User: The target is a NIPSNAP family containing protein from Pseudomonadota: MIYELRTYRAVPGRLPDVTARLRERILPIWARLGIRQSGFWTTLIGESDAHLIFMLAWDSLAEREVKWQAFLDDPEWHQVRIDTESNGPIIANITNELLVPTDFSALK

The starting antibody Fv, with heavy (HC) and light (LC) chains each numbered sequentially, is: VH: QITLKESGPTLVKPTQTLTLTCTVSGFSLTDYSVHWIRQPPGKALEWLGVIFDAGLTYYNAAFMSRLTITKDNSKNQVVLTMNNMDPVDTATYYCARLLDGTSFFGYWGQGTLVTVSS VL: DIQMTQSPSSLSASVGDRVTITCKASQDVIFILAWYQQKPGKAPKLLIYDADDRATGVPDRFSGSGYGTDFTFTISSLQPEDIATYFCQQSLGATYTFGQGTKLEIK

The two are predicted to dock like this:
Amino acid sequence: MIYELRTYRAVPGRLPDVTARLRERILPIWARLGIRQSGFWTTLIGESDAHLIFMLAWDSLAEREVKWQAFLDDPEWHQVRIDTESNGPIIANITNELLVPTDFSALK
Amino acid sequence: QITLKESGPTLVKPTQTLTLTCTVSGFSLTDYSVHWIRQPPGKALEWLGVIFDAGLTYYNAAFMSRLTITKDNSKNQVVLTMNNMDPVDTATYYCARLLDGTSFFGYWGQGTLVTVSS
Amino acid sequence: DIQMTQSPSSLSASVGDRVTITCKASQDVIFILAWYQQKPGKAPKLLIYDADDRATGVPDRFSGSGYGTDFTFTISSLQPEDIATYFCQQSLGATYTFGQGTKLEIK
């Protein structure tokens, strides 16, 4: 398995909008496209309380390439972005890492 | 028991289109990808492409101009179509599925030899 | 594409011998590598996945090791039923690639 750790840094005061968009609008799109997630987290103690952190799971780089591009090009996602960002952007910064588990990882 | 079985013509003339069907049992095509792999006689296996659970596809760049993979989830069938066959495309064709939790093929069909000759 | 090169291309050994086959990747594949057994006229059988994990039902005499670009497949004590072609495969790249195979024969 290949995993992708993504960190969304919300615009100040907009983290609830980021989490609501994911829960209500994005997760149904990912389910339709077969994009699997392994979890979503916010920070309890740490550098910032404005982060949404999550992990995607991929069988291969080929799966990621085709499915993530299909999401980025999805007309429903384009409409969701318009609807939810009518008063400006809600995410300030996105970082990601593609990860391979170690042989001792509980999640492989 | 998970099974895959290839069916289709065993002889194709140059320039013709090959169509092969993989019939699966013991798992749902809405939950698992299916891959196509071929082996020319006496040569290495060549990965052709995949159809994912949601119906999106990814093809080996070497074949993508003439390769199409489709499926019918309700019939448990995955279909390989390869245009403009040439004698170098003579090979045993397999459909395969990954072993759960891995990126490797734990389940293979028996294969079907396709000969391309005039 | 990541090229997989096996050595040797063929091998002859006696029952009870230790057999070693190597596989070299043209790029780092970490441990995302498998070994298959293929008997004439049959589909490949997965023996080893993730470099060193034995698939269910595979005898203990089969093992794998390696990390990065250099991988080894070992049969600790060759049995008559082990006559086959063995090949490696990487799955880190977007295109899966296979070694050319090592044909194993019994003397």
């Amino acid at each position: 398995m290949i995993y992708e750790l993504r960190t969304y840094r919300a615009v100040p005061g907009r983290l609830p909008d980021v989490t609501a968009r994911l829960r209500e609008r994005i997760l149904p799109i990912w389910a339709r496209l077969g994009i699997r997630q392994s979890g979503f987290w916010t920070t309890l103690i740490g550098e910032s309380d404005a982060h949404l952190i999550f992990m995607l799971a991929w069988d291969s780089l080929a799966e990621r390439e085709v499915k993530w591009q299909a999401f980025l090009d999805d007309p429903e996602w384009h409409q969701v972005r318009i609807d939810t960002e009518s008063n400006g952007p809600i995410i300030a910064n996105i970082t990601n890492e593609l990860l391979v588990p170690t042989d001792f990882s509980a999640l492989k | 028991q998970i099974t895959l079985k290839e069916s289709g013509p065993t002889l194709v003339k140059p320039t013709q289109t090959l169509t092969l069907t993989c019939t699966v049992s013991g798992f749902s095509l809405t939950d698992y990808s299916v891959h196509w792999i071929r082996q020319p006689p006496g040569k290495a296996l060549e990965w052709l492409g995949v159809i994912f659970d949601a119906g999106l596809t990814y093809y080996n760049a070497a074949f993508m101009s003439r390769l199409t993979i489709t499926k019918d989830n309700s019939k448990n069938q995955v279909v390989l179509t390869m245009n403009n066959m040439d004698p170098v495309d003579t090979a045993t064709y397999y459909c395969a599925r990954l072993l759960d939790g891995t990126s490797f093929f734990g389940y293979w069909g028996q294969g079907t030899l396709v000969t391309v000759s005039s | 594409d990541i090229q997989m090169t096996q050595s040797p291309s063929s091998l002859s050994a006696s029952v009870g011998d230790r057999v070693t086959i190597t596989c070299k990747a043209s790029q780092d594949v970490i441990f995302i590598l498998a070994w298959y057994q293929q008997k004439p006229g049959k589909a490949p059988k997965l023996l080893i996945y993730d470099a060193d994990d034995r698939a269910t039902g595979v005898p203990d005499r089969f093992s794998g090791s390696g990390y990065g670009t250099d991988f080894t497949f070992t049969i600790s004590s060759l049995q008559p039923e082990d006559i086959a072609t063995y090949f490696c495969q990487q799955s880190l790249g977007a295109t899966y690639t296979f070694g050319q195979g090592t044909k194993l024969e019994i003397k």

All structures and binding effects here are predictions rather than measurements, and may be mistaken.

The first step changes HC glycine 101 to arginine and LC tyrosine 96 to tryptophan. The glycine grazes target Met1 and Lys108, and the tyrosine rests on target Ser60. What happens?

Reply: Predicted affinity increases, and both substitutions enter the parent sequence. LC Trp96 stays on target Ser60, while HC Arg101 brushes target Met1, Ala106, Leu107 and Lys108. The larger side chains may cover more surface, though neither can be credited alone.

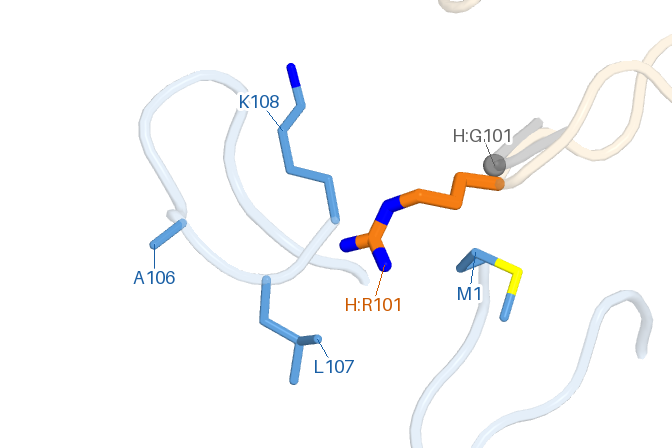
HC glycine 101 to arginine near target Met1, Ala106, Leu107 and Lys108, with the old residue gray, the new orange and the target blue. In every panel, a dashed line is a polar contact in that particular model; the text follows the consensus of the predictions, so the two can differ.

User: What about HC aspartate 53 to serine and HC alanine 54 to serine? The aspartate forms a salt bridge with target Lys67 near target Glu63, and the alanine touches target Leu33.

Reply: Predicted affinity decreases sharply, so the parent sequence stays. No reliable binding arrangement emerges, but losing both a charge pair and a nonpolar contact is a plausible cause.

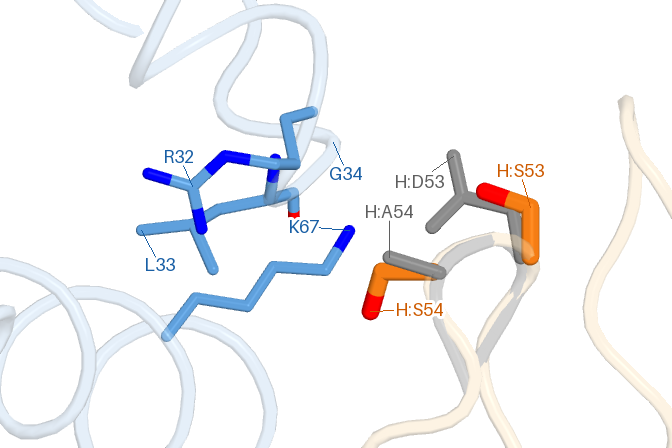
HC aspartate 53 and alanine 54 each to serine, overlaid on the parent pose near target Leu33 and Lys67.

User: Next come HC aspartate 53 to asparagine, tyrosine 58 to lysine, leucine 98 to phenylalanine and arginine 101 to glycine. On the target, these respectively meet Lys67, Ala62 and Val66, Asp59, and, loosely, the chain ends.

Reply: There is a large decrease in predicted affinity, and the set is dropped. The antibody's placement is uncertain, so contacts cannot identify the cause.

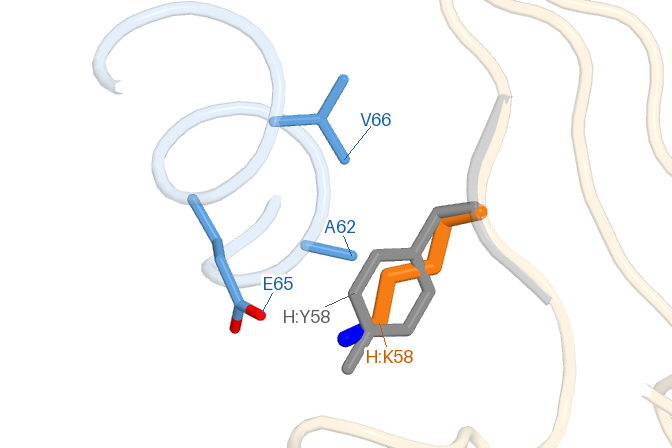
HC tyrosine 58 to lysine, overlaid on the parent pose near target Ala62, Glu65 and Val66.

User: And HC phenylalanine 52 to arginine, threonine 57 to phenylalanine, tyrosine 58 to tryptophan and serine 103 to asparagine? HC Phe52 lies against target Ala62, Glu63, Val66 and Lys67. The next two touch that same helix, the threonine only lightly, and the serine hydrogen-bonds to target Asp59's backbone.

Reply: Predicted affinity decreases greatly, and none is kept. There is no dependable pose to inspect, though bulkier side chains may crowd the helix.

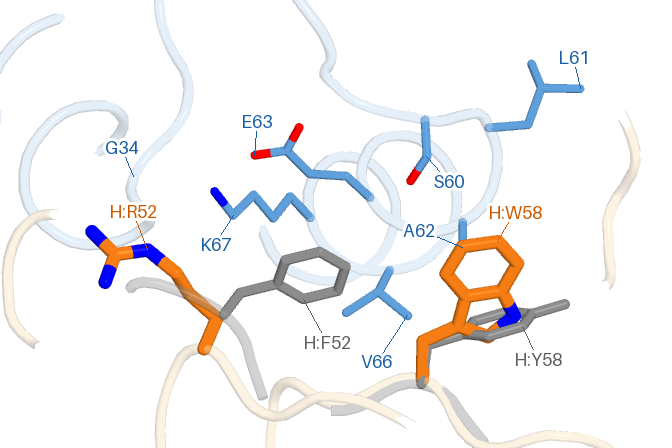
HC phenylalanine 52 to arginine and tyrosine 58 to tryptophan, overlaid on the parent pose near target Ala62, Glu63, Val66 and Lys67.

User: Suppose HC aspartate 53 to asparagine, threonine 57 to lysine and arginine 101 to glycine join LC isoleucine 32 to phenylalanine. The old residues' target neighbours are Lys67, Val66, the chain ends and Val100, respectively.

Reply: The parent sequence stands, as predicted affinity decreases steeply. The pose shifts, and LC Phe32 reaches target Ile2 as well as Val100. However, HC Asn53 offers target Lys67 only a hydrogen bond, and HC Gly101 touches less of the target. Those losses may outweigh the added packing.

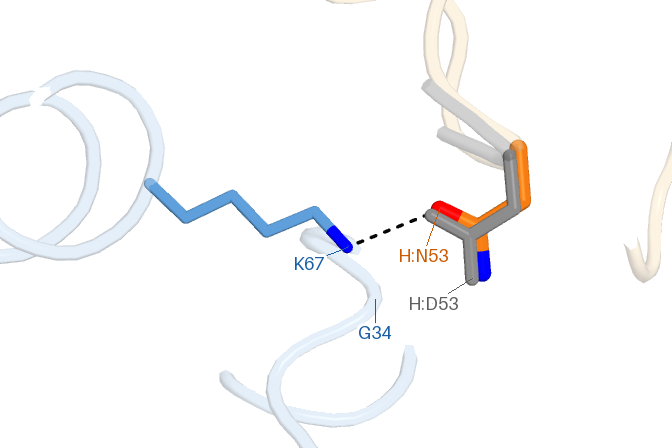
HC aspartate 53 to asparagine, with target Gly34 and Lys67.

User: How about HC phenylalanine 52 to asparagine, aspartate 53 to glycine, alanine 54 to valine and serine 103 to glutamate? The originals contact the target's Ala62 to Lys67 stretch, Leu33 and the Asp59 backbone.

Reply: Predicted affinity decreases markedly, with no settled pose, and the variant is discarded. It removes a ring and a salt bridge, and may put negative charge beside target Asp59.

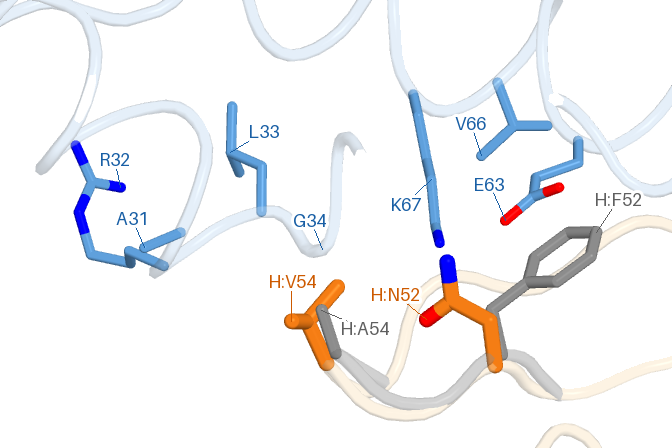
HC phenylalanine 52 to asparagine and alanine 54 to valine, overlaid on the parent pose near target Leu33, Glu63, Val66 and Lys67.

User: This step changes HC phenylalanine 52, HC threonine 57 and LC phenylalanine 31 each to isoleucine, and LC isoleucine 32 to leucine. The HC pair faces the helix around target Val66. LC Phe31 covers target Val100, Pro101 and Thr102, and LC Ile32 shares Val100.

Reply: A large decrease in predicted affinity rules it out. The binding geometry is unclear, but branched side chains may be poor replacements for broad, flat rings.

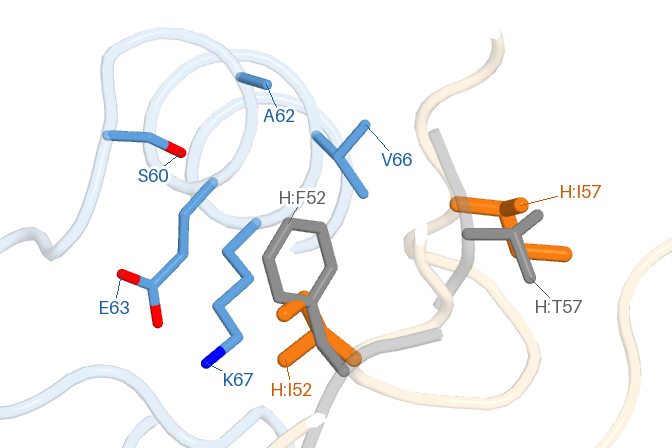
HC phenylalanine 52 and threonine 57 each to isoleucine, overlaid on the parent pose near target Ala62, Glu63, Val66 and Lys67.

User: What follows from HC tyrosine 58 to proline and leucine 98 to isoleucine? The tyrosine sits on target Ala62 and Val66, the leucine on target Asp59.

Reply: Predicted affinity decreases strongly, and neither is retained. Proline restricts the backbone and could distort the antibody loop, although no trustworthy pose confirms this.

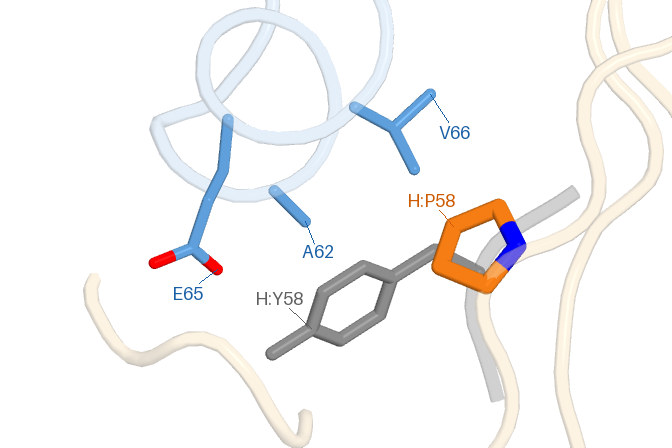
HC tyrosine 58 to proline, with target Ala62, Glu65 and Val66.

User: And LC phenylalanine 31 to tyrosine with LC isoleucine 32 to phenylalanine? Both old residues touch target Val100, and the first also meets target Pro101 and Thr102.

Reply: Predicted affinity increases greatly, and both join the parent sequence. LC Tyr31 rests against target Pro101 and hydrogen-bonds to its backbone, while LC Phe32 spans target Ile2 and Val100. LC Asp52 also no longer lies near the like-charged target Asp103. The rings probably suit this nonpolar patch, with the hydrogen bond helping to position them.

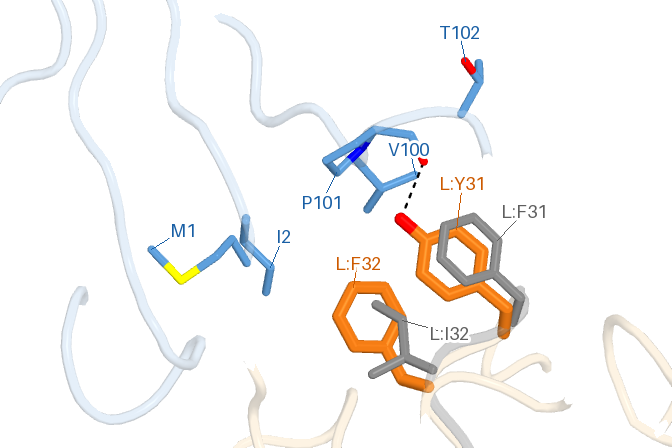
LC phenylalanine 31 to tyrosine and isoleucine 32 to phenylalanine, with target Ile2, Val100 and Pro101.

User: Next is HC tyrosine 58 to asparagine with LC phenylalanine 32 to histidine. The tyrosine contacts target Ala62 and Val66, the phenylalanine target Ile2 and Val100.

Reply: Predicted affinity decreases sharply, leaving the parent sequence unchanged. LC His32 keeps both partners, but HC Asn58 holds only target Val66, and HC Phe52 and LC Ala94 also lose target Ala62. Smaller, more polar residues likely cover these surfaces less well.

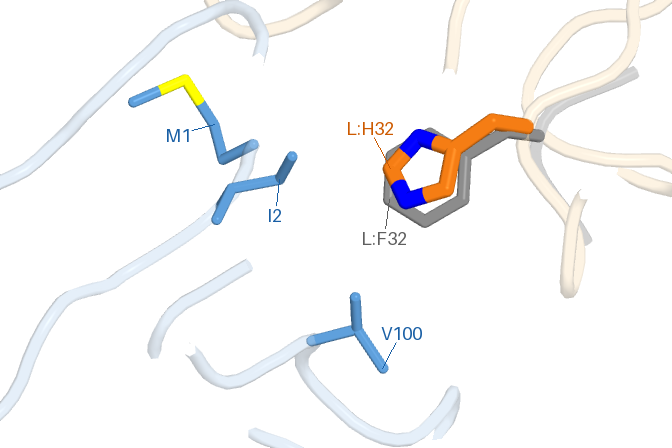
LC phenylalanine 32 to histidine, with target Met1, Ile2 and Val100.

User: What about just HC aspartate 53 to asparagine and leucine 98 to phenylalanine, at the contacts with target Lys67 and Asp59?

Reply: The pair brings a large decrease in predicted affinity and is dropped. The pose is unresolved, but neutral asparagine cannot form the salt bridge, which may be the cause.

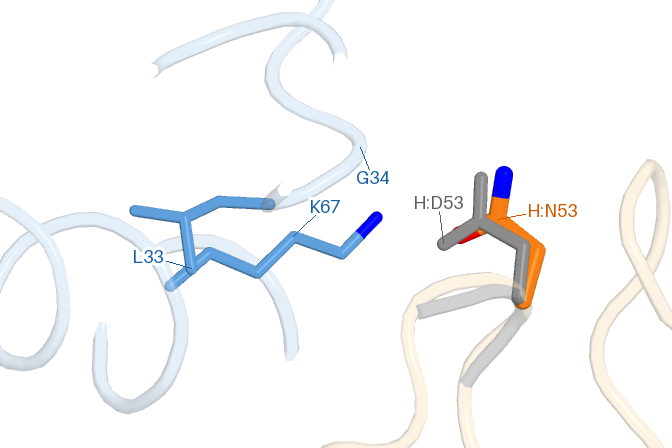
HC aspartate 53 to asparagine, overlaid on the parent pose near target Leu33, Gly34 and Lys67.

User: Now take HC serine 33 to aspartate, tyrosine 58 to lysine and leucine 98 to phenylalanine, with LC alanine 94 to threonine. The serine has no steady partner. On the target, the tyrosine meets Ala62 and Val66, the leucine Asp59, and the alanine Ala62.

Reply: Predicted affinity increases, making this the parent sequence. HC Lys58 keeps the tyrosine's contacts and adds a salt bridge to target Glu65. HC Phe98 stays on target Asp59, and LC Thr94 meets target Leu61. Target Ala62 trades HC Phe52 for LC Trp96, and HC Asp53 is no longer close to target Glu63.

The new bridge may offset HC Asp33's position near the acidic target Asp59 and Glu63, though no substitution is isolated. Since HC Phe98 is tolerated here, HC Asn53 looks the likelier problem in the previous step.

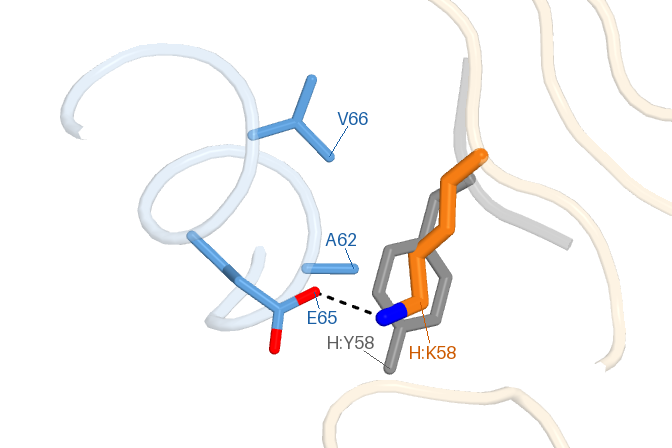
HC tyrosine 58 to lysine, with target Ala62, Glu65 and Val66.

User: How do HC leucine 56 to phenylalanine and serine 103 to glycine fare with LC phenylalanine 32 to arginine and threonine 94 to glutamine? On the target, the leucine contacts Val66, Lys67 and Ala70, the serine now skims Asp59 and Ser60, and the LC pair covers Ile2, Val100 and Leu61.

Reply: Predicted affinity decreases steeply, and nothing carries forward. Without a credible pose, crowding at the helix and charge on the nonpolar patch are only possible explanations.

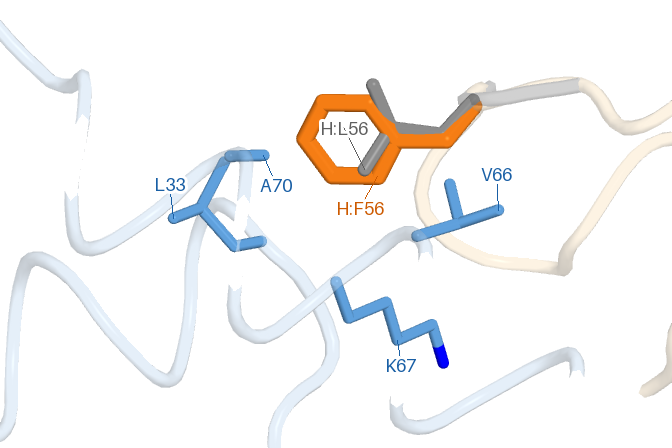
HC leucine 56 to phenylalanine, overlaid on the parent pose near target Leu33, Val66, Lys67 and Ala70.

User: Consider HC phenylalanine 52 to asparagine with LC tyrosine 31 to histidine, glycine 93 to isoleucine and tryptophan 96 to isoleucine. On the target, the phenylalanine meets Glu63, Val66 and Lys67, the tyrosine Val100 and Pro101, and the tryptophan Ser60 and Ala62. The glycine grazes target Leu61 and Ala62.

Reply: Predicted affinity decreases greatly, so the parent sequence remains. The placement is uncertain, but replacing three large rings probably removes considerable packing.

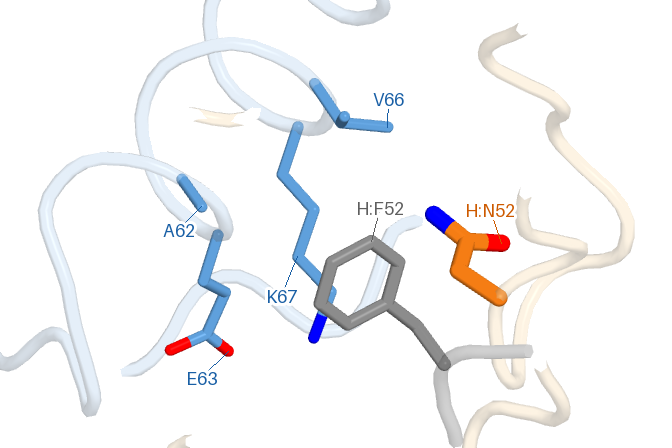
HC phenylalanine 52 to asparagine, with target Ala62, Glu63, Val66 and Lys67.

User: What of HC aspartate 33 to glycine, arginine 101 to phenylalanine and threonine 102 to leucine, plus LC leucine 92 to aspartate? HC Asp33 neighbours target Asp59 and Glu63, and HC Arg101 now hydrogen-bonds to target Tyr3. HC Thr102 brushes target Asp59, and LC Leu92 skims target Ile2 and Leu61.

Reply: A large decrease in predicted affinity follows, and the set is discarded. No clear pose emerges. Losing the hydrogen bond or placing charge beside nonpolar residues may outweigh any relief of repulsion.

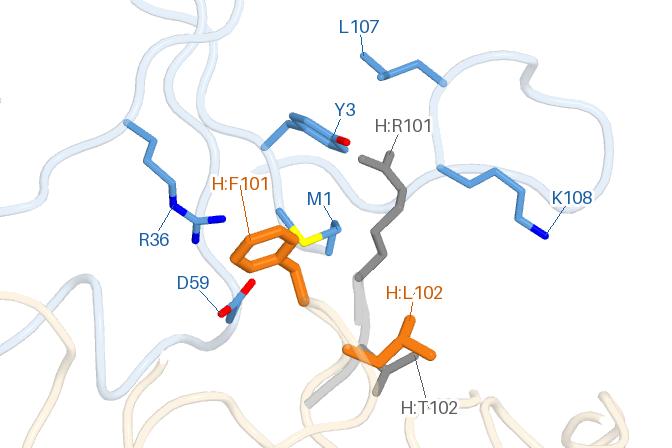
HC arginine 101 to phenylalanine and threonine 102 to leucine, overlaid on the parent pose near target Met1, Tyr3 and Asp59.

User: And HC phenylalanine 52 to tyrosine with HC arginine 101 to leucine? The ring lies on target Glu63, Val66 and Lys67, and the arginine bonds to target Tyr3.

Reply: Predicted affinity decreases, and neither is kept. HC Tyr52 preserves the packing and adds a hydrogen bond to target Glu63's backbone, but HC Leu101 loses target Tyr3 and only grazes Met1. That loss may exceed any gain from the hydroxyl.

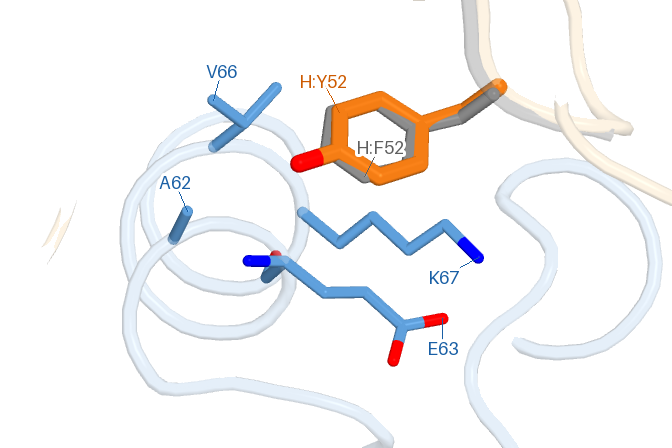
HC phenylalanine 52 to tyrosine, with target Ala62, Glu63, Val66 and Lys67.

User: Which design is best overall, and what does this target want?

Reply: The design from step twelve, which also carries the substitutions from steps one and nine, has a confidently modelled interface and far higher predicted affinity than the start: VH: QITLKESGPTLVKPTQTLTLTCTVSGFSLTDYDVHWIRQPPGKALEWLGVIFDAGLTKYNAAFMSRLTITKDNSKNQVVLTMNNMDPVDTATYYCARFLDRTSFFGYWGQGTLVTVSS VL: DIQMTQSPSSLSASVGDRVTITCKASQDVIYFLAWYQQKPGKAPKLLIYDADDRATGVPDRFSGSGYGTDFTFTISSLQPEDIATYFCQQSLGTTWTFGQGTKLEIK

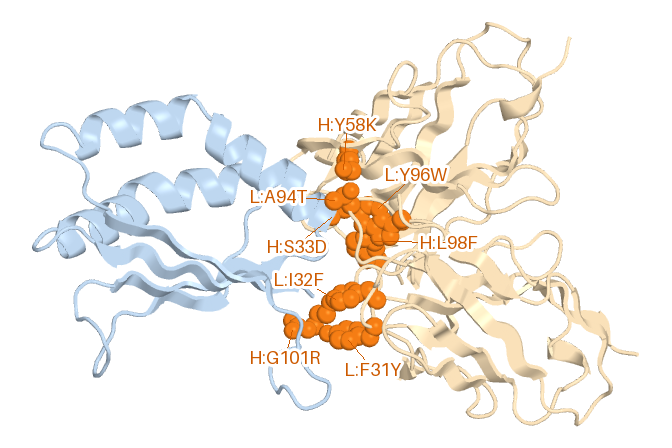
The final complex, with the target pale blue, the binder pale orange and side chains differing from the start as orange spheres.

Along the target helix, the predictions favor an aromatic ring at HC 52 and leucine at HC 56 around target Val66. Complementary charges flank them, HC Asp53 for target Lys67 and HC Lys58 for target Glu65. On the target's Ile2, Val100 and Pro101 patch, they favor aromatics at LC 31 and 32, with tyrosine supplying a hydrogen bond to the backbone. HC Arg101 provides a long polar reach to target Tyr3, while HC Phe98, LC Thr94 and LC Trp96 cover target Asp59 through Ala62.

The predictions disfavor variants that neutralize HC Asp53, remove the ring at HC 52, shorten HC Arg101 or put polar or charged residues at LC 32. Because substitutions always come in groups, each single-position preference remains an inference.